# Designing a minibinder for an Acidobacteriota STAS/SEC14 domain protein

The starting design is a helical minibinder of 85 residues, set against a STAS/SEC14 domain-containing protein from Acidobacteriota.

Target: MPFAFTDLGSHYLLVLSGVFTDRDLRELALTVKAAEEAAPVTLNRIVDGTQIESFKIGFPILSILTERRRAFPVKNPIKTALLVRGKVAFGLARMFQLLNTAPGVQVRIVDSREEALAWFEGGAPNRMDNSAFPG

Starting binder: SLLRIYQRAWPLIERRLAARGETVEEFIRNNTFEDVYDFVDDAVHSVGADEAGLKSPDDLSEEQEEELFEIAISMLIDRKRELQQ

Here is the predicted structure of the unmutated complex.
């Protein structure tokens, strides 16, 4: 099972694991889209990629997903926290963060779920803030 | 300078791919992000070590590594945009 999606009420939690592929990323995006469409308010989310063993993701899929989000904007401003381990995973997260141009979507790379939750509640600035680009 | 590392690394990447009969477009299209990132990162680190007067990328400091990481990411973003024109 390459990902688990949980609606925790206050936010969505996505736990990614194993060998993560283009197909998994597409299915993840569809799962998130369905959850967003089913509710009147779109929630902040944590994408926890710390359990990923390897990425089998082609380079073009990132463009497709970021362009799709831009074409289908969120209902309300959201925060997306990316929790990753390792240089390759961090590179992928950094690219996603920098490619994000969708209005109302902030993307931040965090060191822990606790840091993400603090950010969702308007907490202290990230000590290792690599970006947060409100539109 | 970081700009010089950026400007030197991409032709090195192109030459390395050409040596195996592959264009950058073919490489990016036919390989995973991890493979593309590793290939680019290797070239950036080789140039970075050379620019710093080091015998090996293994001698780069943590601060230098962080700067080279951002160069590699910047290059990947720029090339992705060019390929989508």
């Amino acid at each position: 099972m390459p990902f688990a999606f949980t609606d925790l009420g206050s936010h969505y939690l996505l736990v990614l694991s194993g060998v993560f592929t283009d197909r998994d990323l597409r299915e993840l995006a569809l799962t998130v889209k369905a959850a967003e469409e089913a509710a009147p308010v779109t929630l902040n989310r944590i994408v926890d990629g710390t359990q990923i063993e390897s990425f089998k993701i082609g380079f073009p899929i990132l463009s497709i997903l970021t362009e799709r989000r831009r074409a289908f904007p969120v209902k309300n401003p959201i925060k997306t926290a990316l929790l990753v381990r390792g240089k390759v995973a961090f590179g992928l997260a950094r690219m996603f963060q920098l490619l994000n141009t969708a209005p109302g979507v902030q993307v931040r790379i965090v060191d822990s779920r606790e840091e993400a939750l603090a950010w969702f509640e308007g907490g202290a600035p990230n000590r290792m803030d690599n970006s947060a680009f409100p539109g | 300078s970081l700009l010089r590392i950026y400007q030197r690394a991409w032709p090195l990447i192109e030459r390395r791919l050409a040596a195996r009969g592959e264009t950058v477009e073919e490489f990016i299209r036919n390989n995973t992000f991890e493979d593309v990132y590793d290939f680019v990162d290797d070239a950036v680190h080789s140039v970075g070590a050379d620019e710093a007067g080091l015998k090996s990328p293994d001698d780069l400091s943590e601060e230098q590594e962080e700067e080279l990481f951002e160069i590699a990411i910047s290059m990947l973003i720029d090339r992705k945009r060019e390929l989508q024109q």

The binder's third and fourth helices lie across a largely hydrophobic, helical surface that includes target Phe59, Val88, Met95 and Leu98. Binder Asp41 and Glu65 form salt bridges with target Lys87, and binder Glu70 forms one with target Arg94. All structures and outcomes here come from computation, with no assay behind them.

## 1. Q84S

Binder Gln84, on the fourth helix, hydrogen-bonds to target Ser63. What does a shorter polar residue do?

Result: Predicted binding is about the same, so the starting design remains the running best. Serine only grazes Ser63, suggesting that the hydrogen bond contributes little.

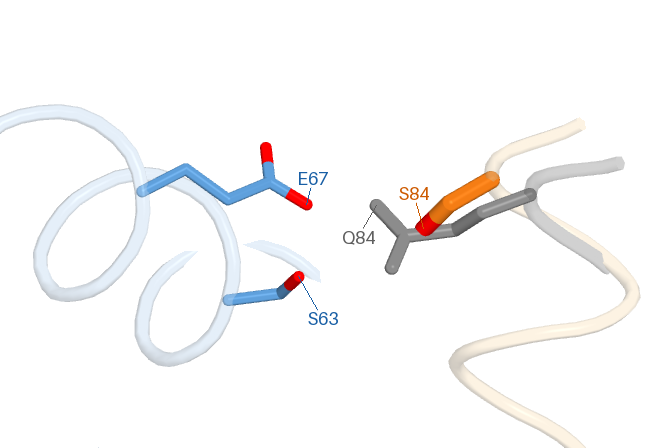
Q84S beside target Ser63 and Glu67, with the old side chain gray, the new one orange and target residues blue. Each close-up shows one of several predicted models, with close polar atoms joined by dashes; the discussion ignores those that don't recur across predictions.

## 2. I28V

Binder Ile28, on the second helix, rests against target Phe59. What follows from removing one carbon?

Result: The mutant is more likely to bind, by the model, and becomes the running best. Valine keeps the contact, and binder Asn31 gains a backbone hydrogen bond to Phe59, though binder Lys80 loses its bond to target Ser63. The smaller residue may let the neighboring loop settle closer.

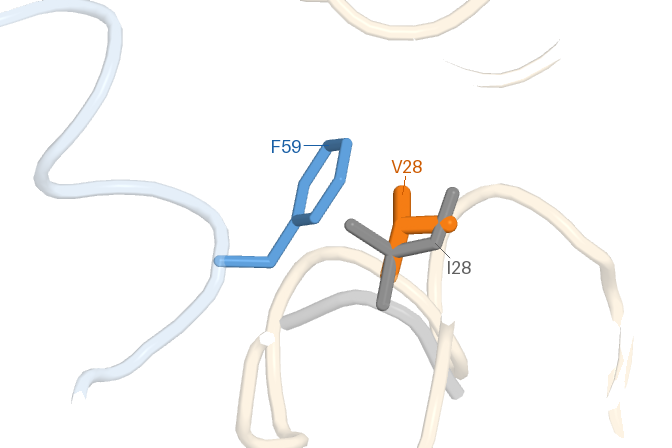
I28V with target Phe59.

## 3. F33L

Binder Phe33, on the third helix, sits among target Phe59, Leu62, Val88, Gly91, Leu92 and Met95, with a backbone hydrogen bond to Ile57. How does leucine compare?

Result: Predicted binding is much weaker. Leucine keeps the backbone bond but leans toward target Ile57 and Gly58, losing Val88, Gly91 and Met95. The ring is probably needed to span this pocket.

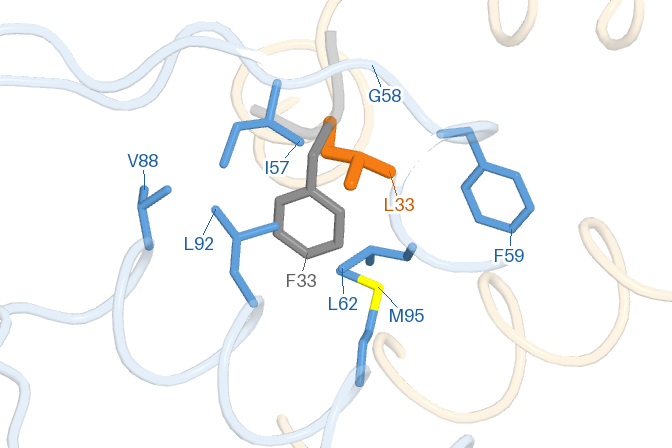
F33L among target Ile57, Phe59, Leu62, Val88, Leu92 and Met95.

## 4. E70Y

Binder Glu70, on the fourth helix, pairs with target Arg94. What happens with tyrosine there?

Result: The mutation is expected to hurt badly, and the model cannot place the binder reliably. Losing the charge pair, adding bulk, or both could be responsible.

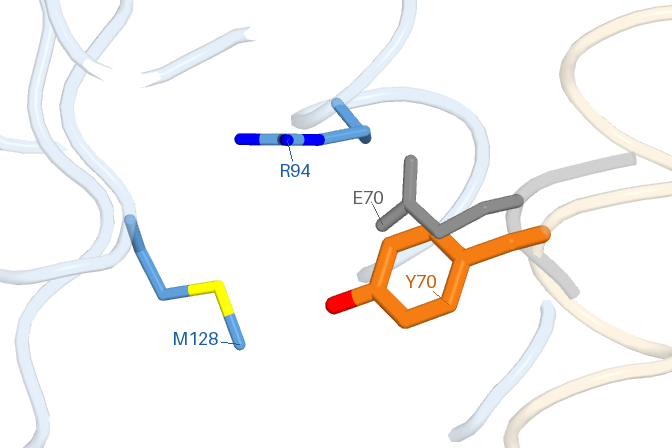
E70Y near target Arg94 and Met128.

## 5. I77F

Binder Ile77, on the fourth helix, touches target Met95, Leu98 and Leu99. How does an aromatic ring fare?

Result: By the model, this mutant is less likely to bind. Phenylalanine reaches both leucines, but it and binder Ile73 lose touch with Met95. The ring may prop the helix away from the target.

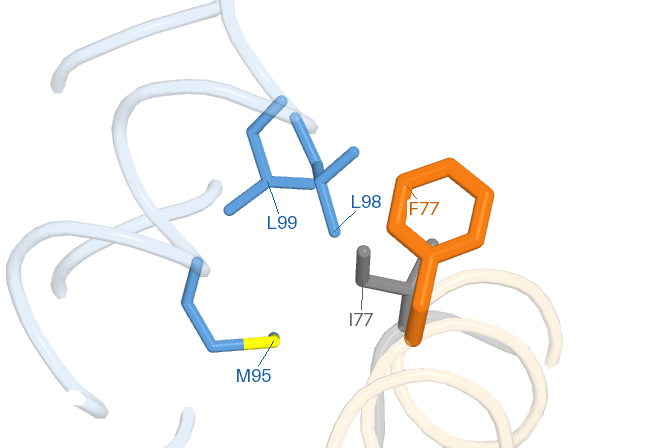
I77F with target Met95, Leu98 and Leu99.

## 6. N31L

Binder Asn31, in the loop before the third helix, shares a backbone hydrogen bond with target Phe59. What does leucine do here?

Result: Predicted binding is far weaker, with no trustworthy arrangement of the complex. Leucine could in principle make the same bond, so asparagine may matter for the loop's shape: it adopts turns that leucine disfavors.

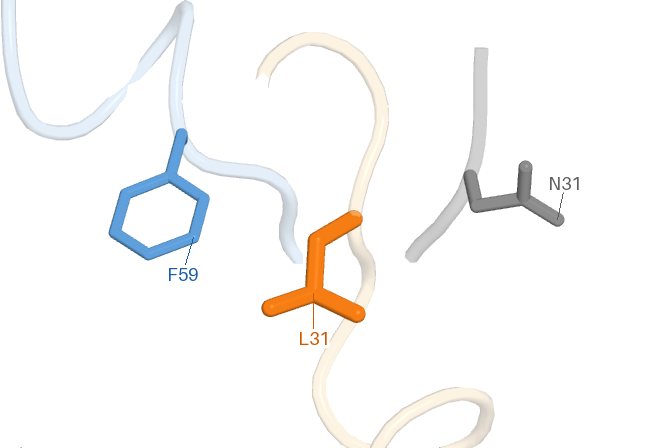
N31L beside target Phe59.

## 7. E65V

In the running best, binder Glu65, on the fourth helix, only brushes target Lys87. What is the effect of valine?

Result: The change is expected to hurt. Valine makes no lasting contact with the target. So small a loss of contact explains little, but weaker electrostatic attraction or valine's poorer fit in helices could contribute.

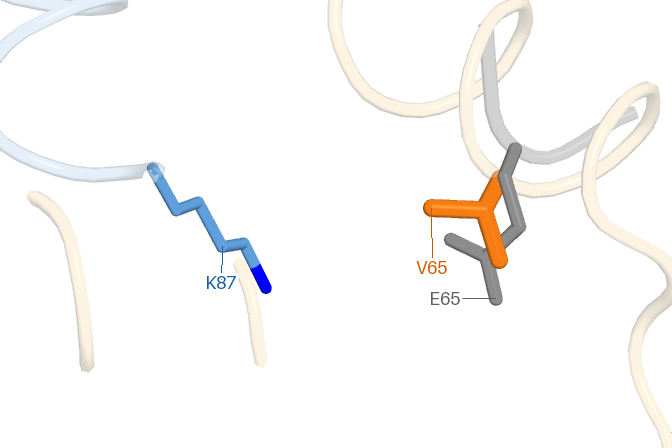
E65V near target Lys87.

## 8. I77W

Binder Ile77 lies against target Met95, Leu98 and Leu99. How does tryptophan compare?

Result: The mutant is much less likely to bind, by the model, and its placement is uncertain. The penalty grows from phenylalanine to tryptophan, suggesting limited room.

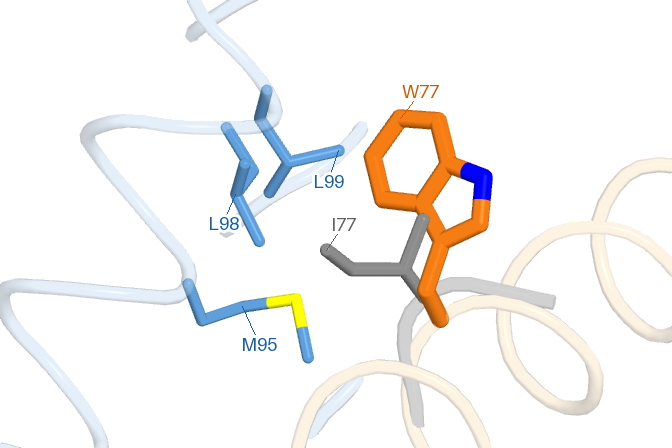
I77W with target Met95, Leu98 and Leu99.

## 9. F69S

Binder Phe69, on the fourth helix, covers target Phe90, Gly91 and Arg94. What happens with a small polar residue?

Result: Predicted binding is weaker. Serine gives up those contacts and just skims target Lys87, which gains a salt bridge to binder Asp38. Glycine has no side chain, so the ring probably fills a hollow over Gly91 that serine leaves empty.

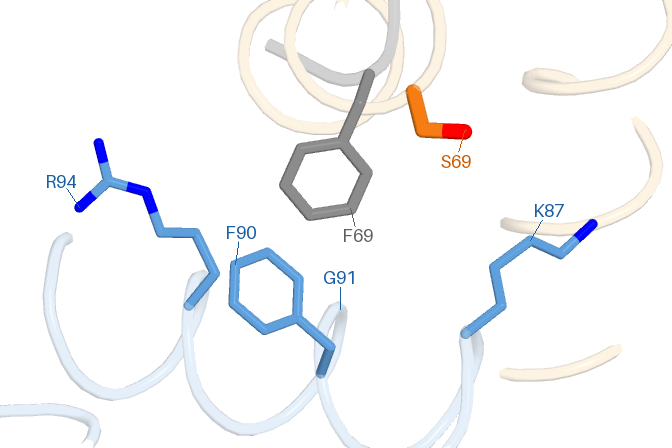
F69S with target Lys87, Phe90, Gly91 and Arg94.

## 10. I73F

Binder Ile73, midway along the fourth helix, meets target Gly91, Arg94 and Met95. What does phenylalanine do in its place?

Result: This mutation is expected to hurt severely, and no dependable binding geometry emerges. The helices may sit too close here to admit a ring.

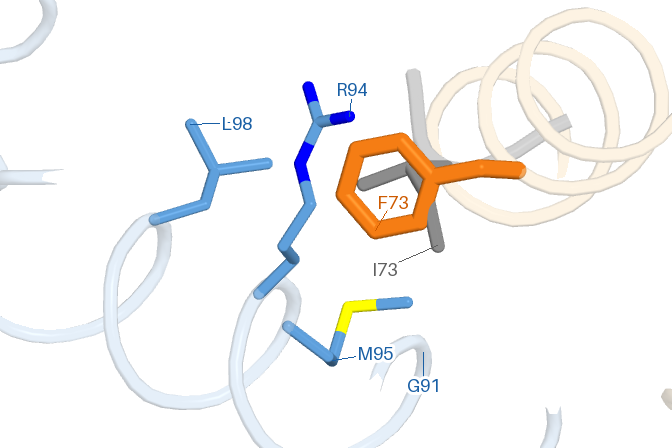
I73F among target Gly91, Arg94, Met95 and Leu98.

## 11. Q84M

In the running best, binder Gln84 rests on target Ser63. How does flexible, nonpolar methionine fare?

Result: The model rates the mutant less likely to bind. Methionine reaches target Phe59 and Pro60, while binder Lys80 stops packing against Ser63 and binder Asn31 loses its backbone bond. The new contacts may come at the cost of a shifted fit.

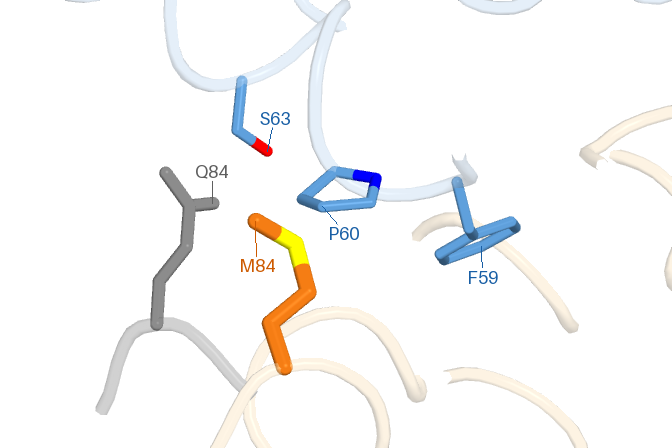
Q84M with target Phe59, Pro60 and Ser63, the old binder laid onto the new pose.

## 12. Q84L

What if binder Gln84, next to target Ser63, becomes leucine?

Result: Predicted binding is again weaker. Leucine hardly reaches Ser63, and the same Lys80 and Asn31 contacts disappear. Since serine is tolerated, this edge of the site seems to prefer polar residues.

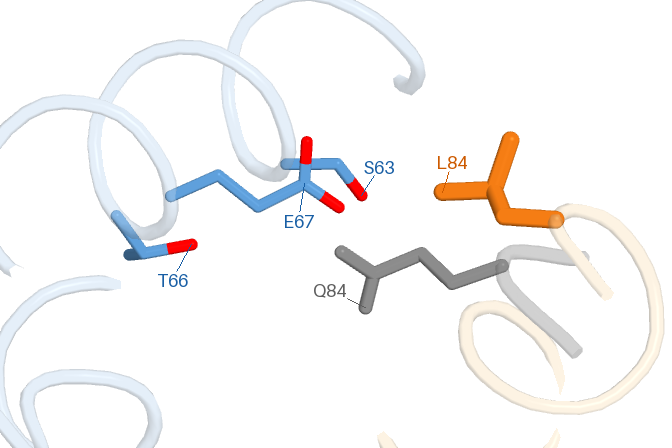
Q84L near target Ser63, Thr66 and Glu67.

## 13. F69Y

Binder Phe69 lies over target Phe90, Gly91 and Arg94. What does an added hydroxyl do?

Result: By the model, the mutant is far less likely to bind, and how it docks is unclear. The hydroxyl may be crowded or buried without a partner. With serine also unfavorable, the site appears to suit a plain nonpolar ring.

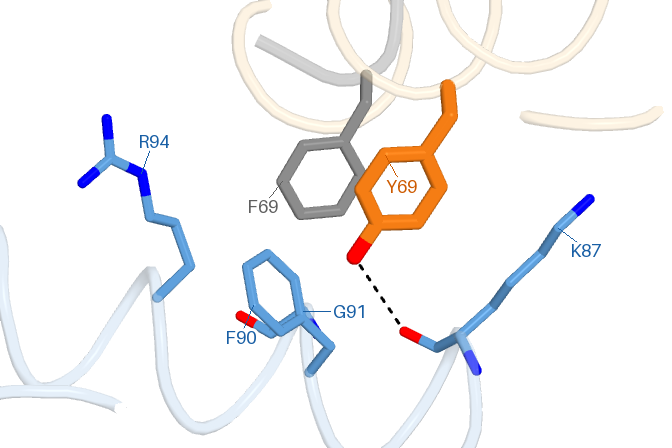
F69Y with target Lys87, Phe90, Gly91 and Arg94.

## 14. Q84N

Binder Gln84 contacts target Ser63. What follows from shortening it while keeping the amide?

Result: The mutation is expected to help, and it joins I28V in the running best. Asparagine lightly touches target Ser63 and Glu67. A compact amide may suit this polar edge, though these faint contacts do not explain its advantage over serine.

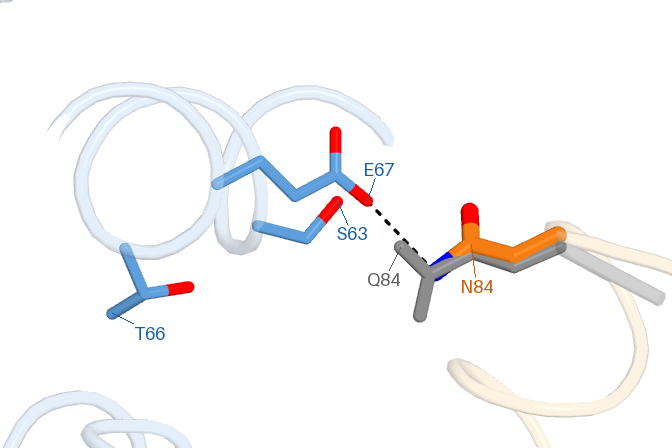
Q84N near target Ser63, Thr66 and Glu67.

## 15. K80L

Binder Lys80, on the fourth helix, now lies along target Phe59, Pro60, Leu62 and Ser63, hydrogen-bonding to Ser63 and the Pro60 backbone. How does leucine compare?

Result: Predicted binding is much stronger, and the running best takes on K80L. Leucine loses the hydrogen bonds but keeps the packing and adds target Leu99. Binder Tyr37 also gains contact with target Val88 and Gly91. In these mostly hydrophobic surroundings, shedding a partly buried charge probably outweighs the lost bonds.

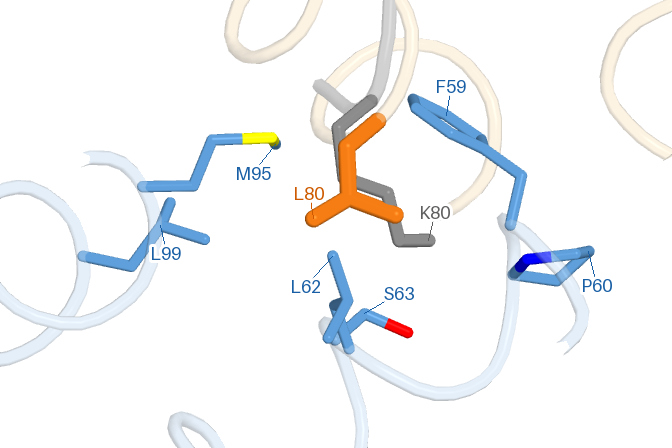
K80L among target Phe59, Pro60, Leu62, Ser63, Met95 and Leu99.

## 16. E70D

Binder Glu70 forms a salt bridge with target Arg94. What does a shorter acid do?

Result: Predicted binding is essentially unchanged, and the mutation is not carried forward. Aspartate keeps the bridge and also touches target Phe133. Set beside tyrosine, this suggests that an acidic group matters more than its exact reach.

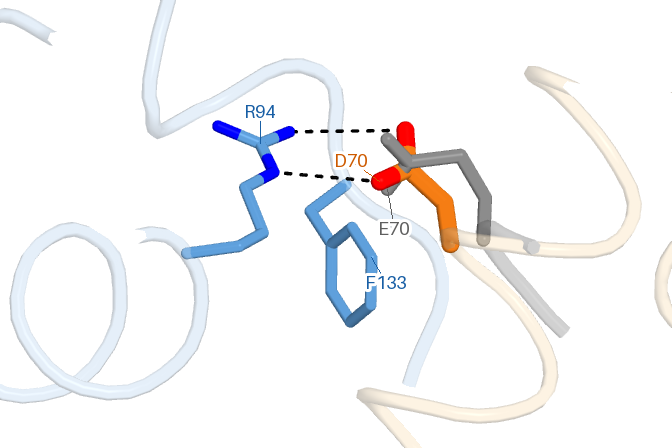
E70D with target Arg94 and Phe133.

## What this target wants

The best design overall is I28V+K80L+Q84N. It has a confidently modelled interface and is predicted to bind far more strongly than the start.

Final binder: SLLRIYQRAWPLIERRLAARGETVEEFVRNNTFEDVYDFVDDAVHSVGADEAGLKSPDDLSEEQEEELFEIAISMLIDRLRELNQ

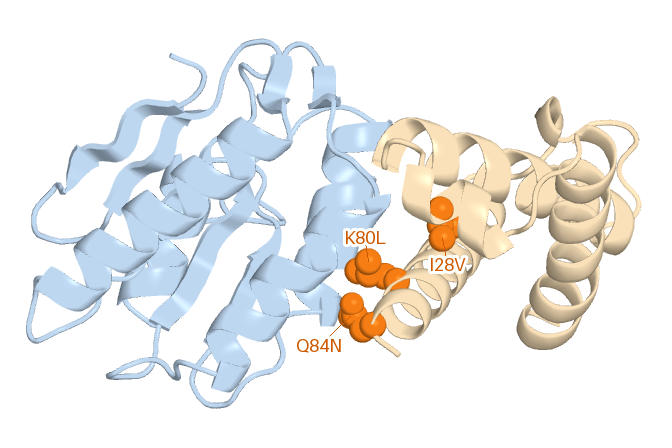
The final complex, with the target pale blue, the binder pale orange and side chains that differ from the start as orange spheres.

The predictions favor a closely fitted hydrophobic core. Binder Phe33 fills the pocket between target Phe59 and Met95, and binder Phe69 covers target Gly91. Binder Ile73 and Ile77 supply compact aliphatic packing around target Met95. Near target Phe59, the model prefers binder Val28 and, most markedly, nonpolar Leu80.

At the margins, the predictions favor asparagine at binder positions 31 and 84, glutamate at 65, and either acid at 70, facing target Arg94. They argue against aromatic rings at binder positions 70, 73 and 77, leucine at 33, serine or tyrosine at 69, a charged lysine at 80, and hydrophobic replacements at 31, 65 and 84.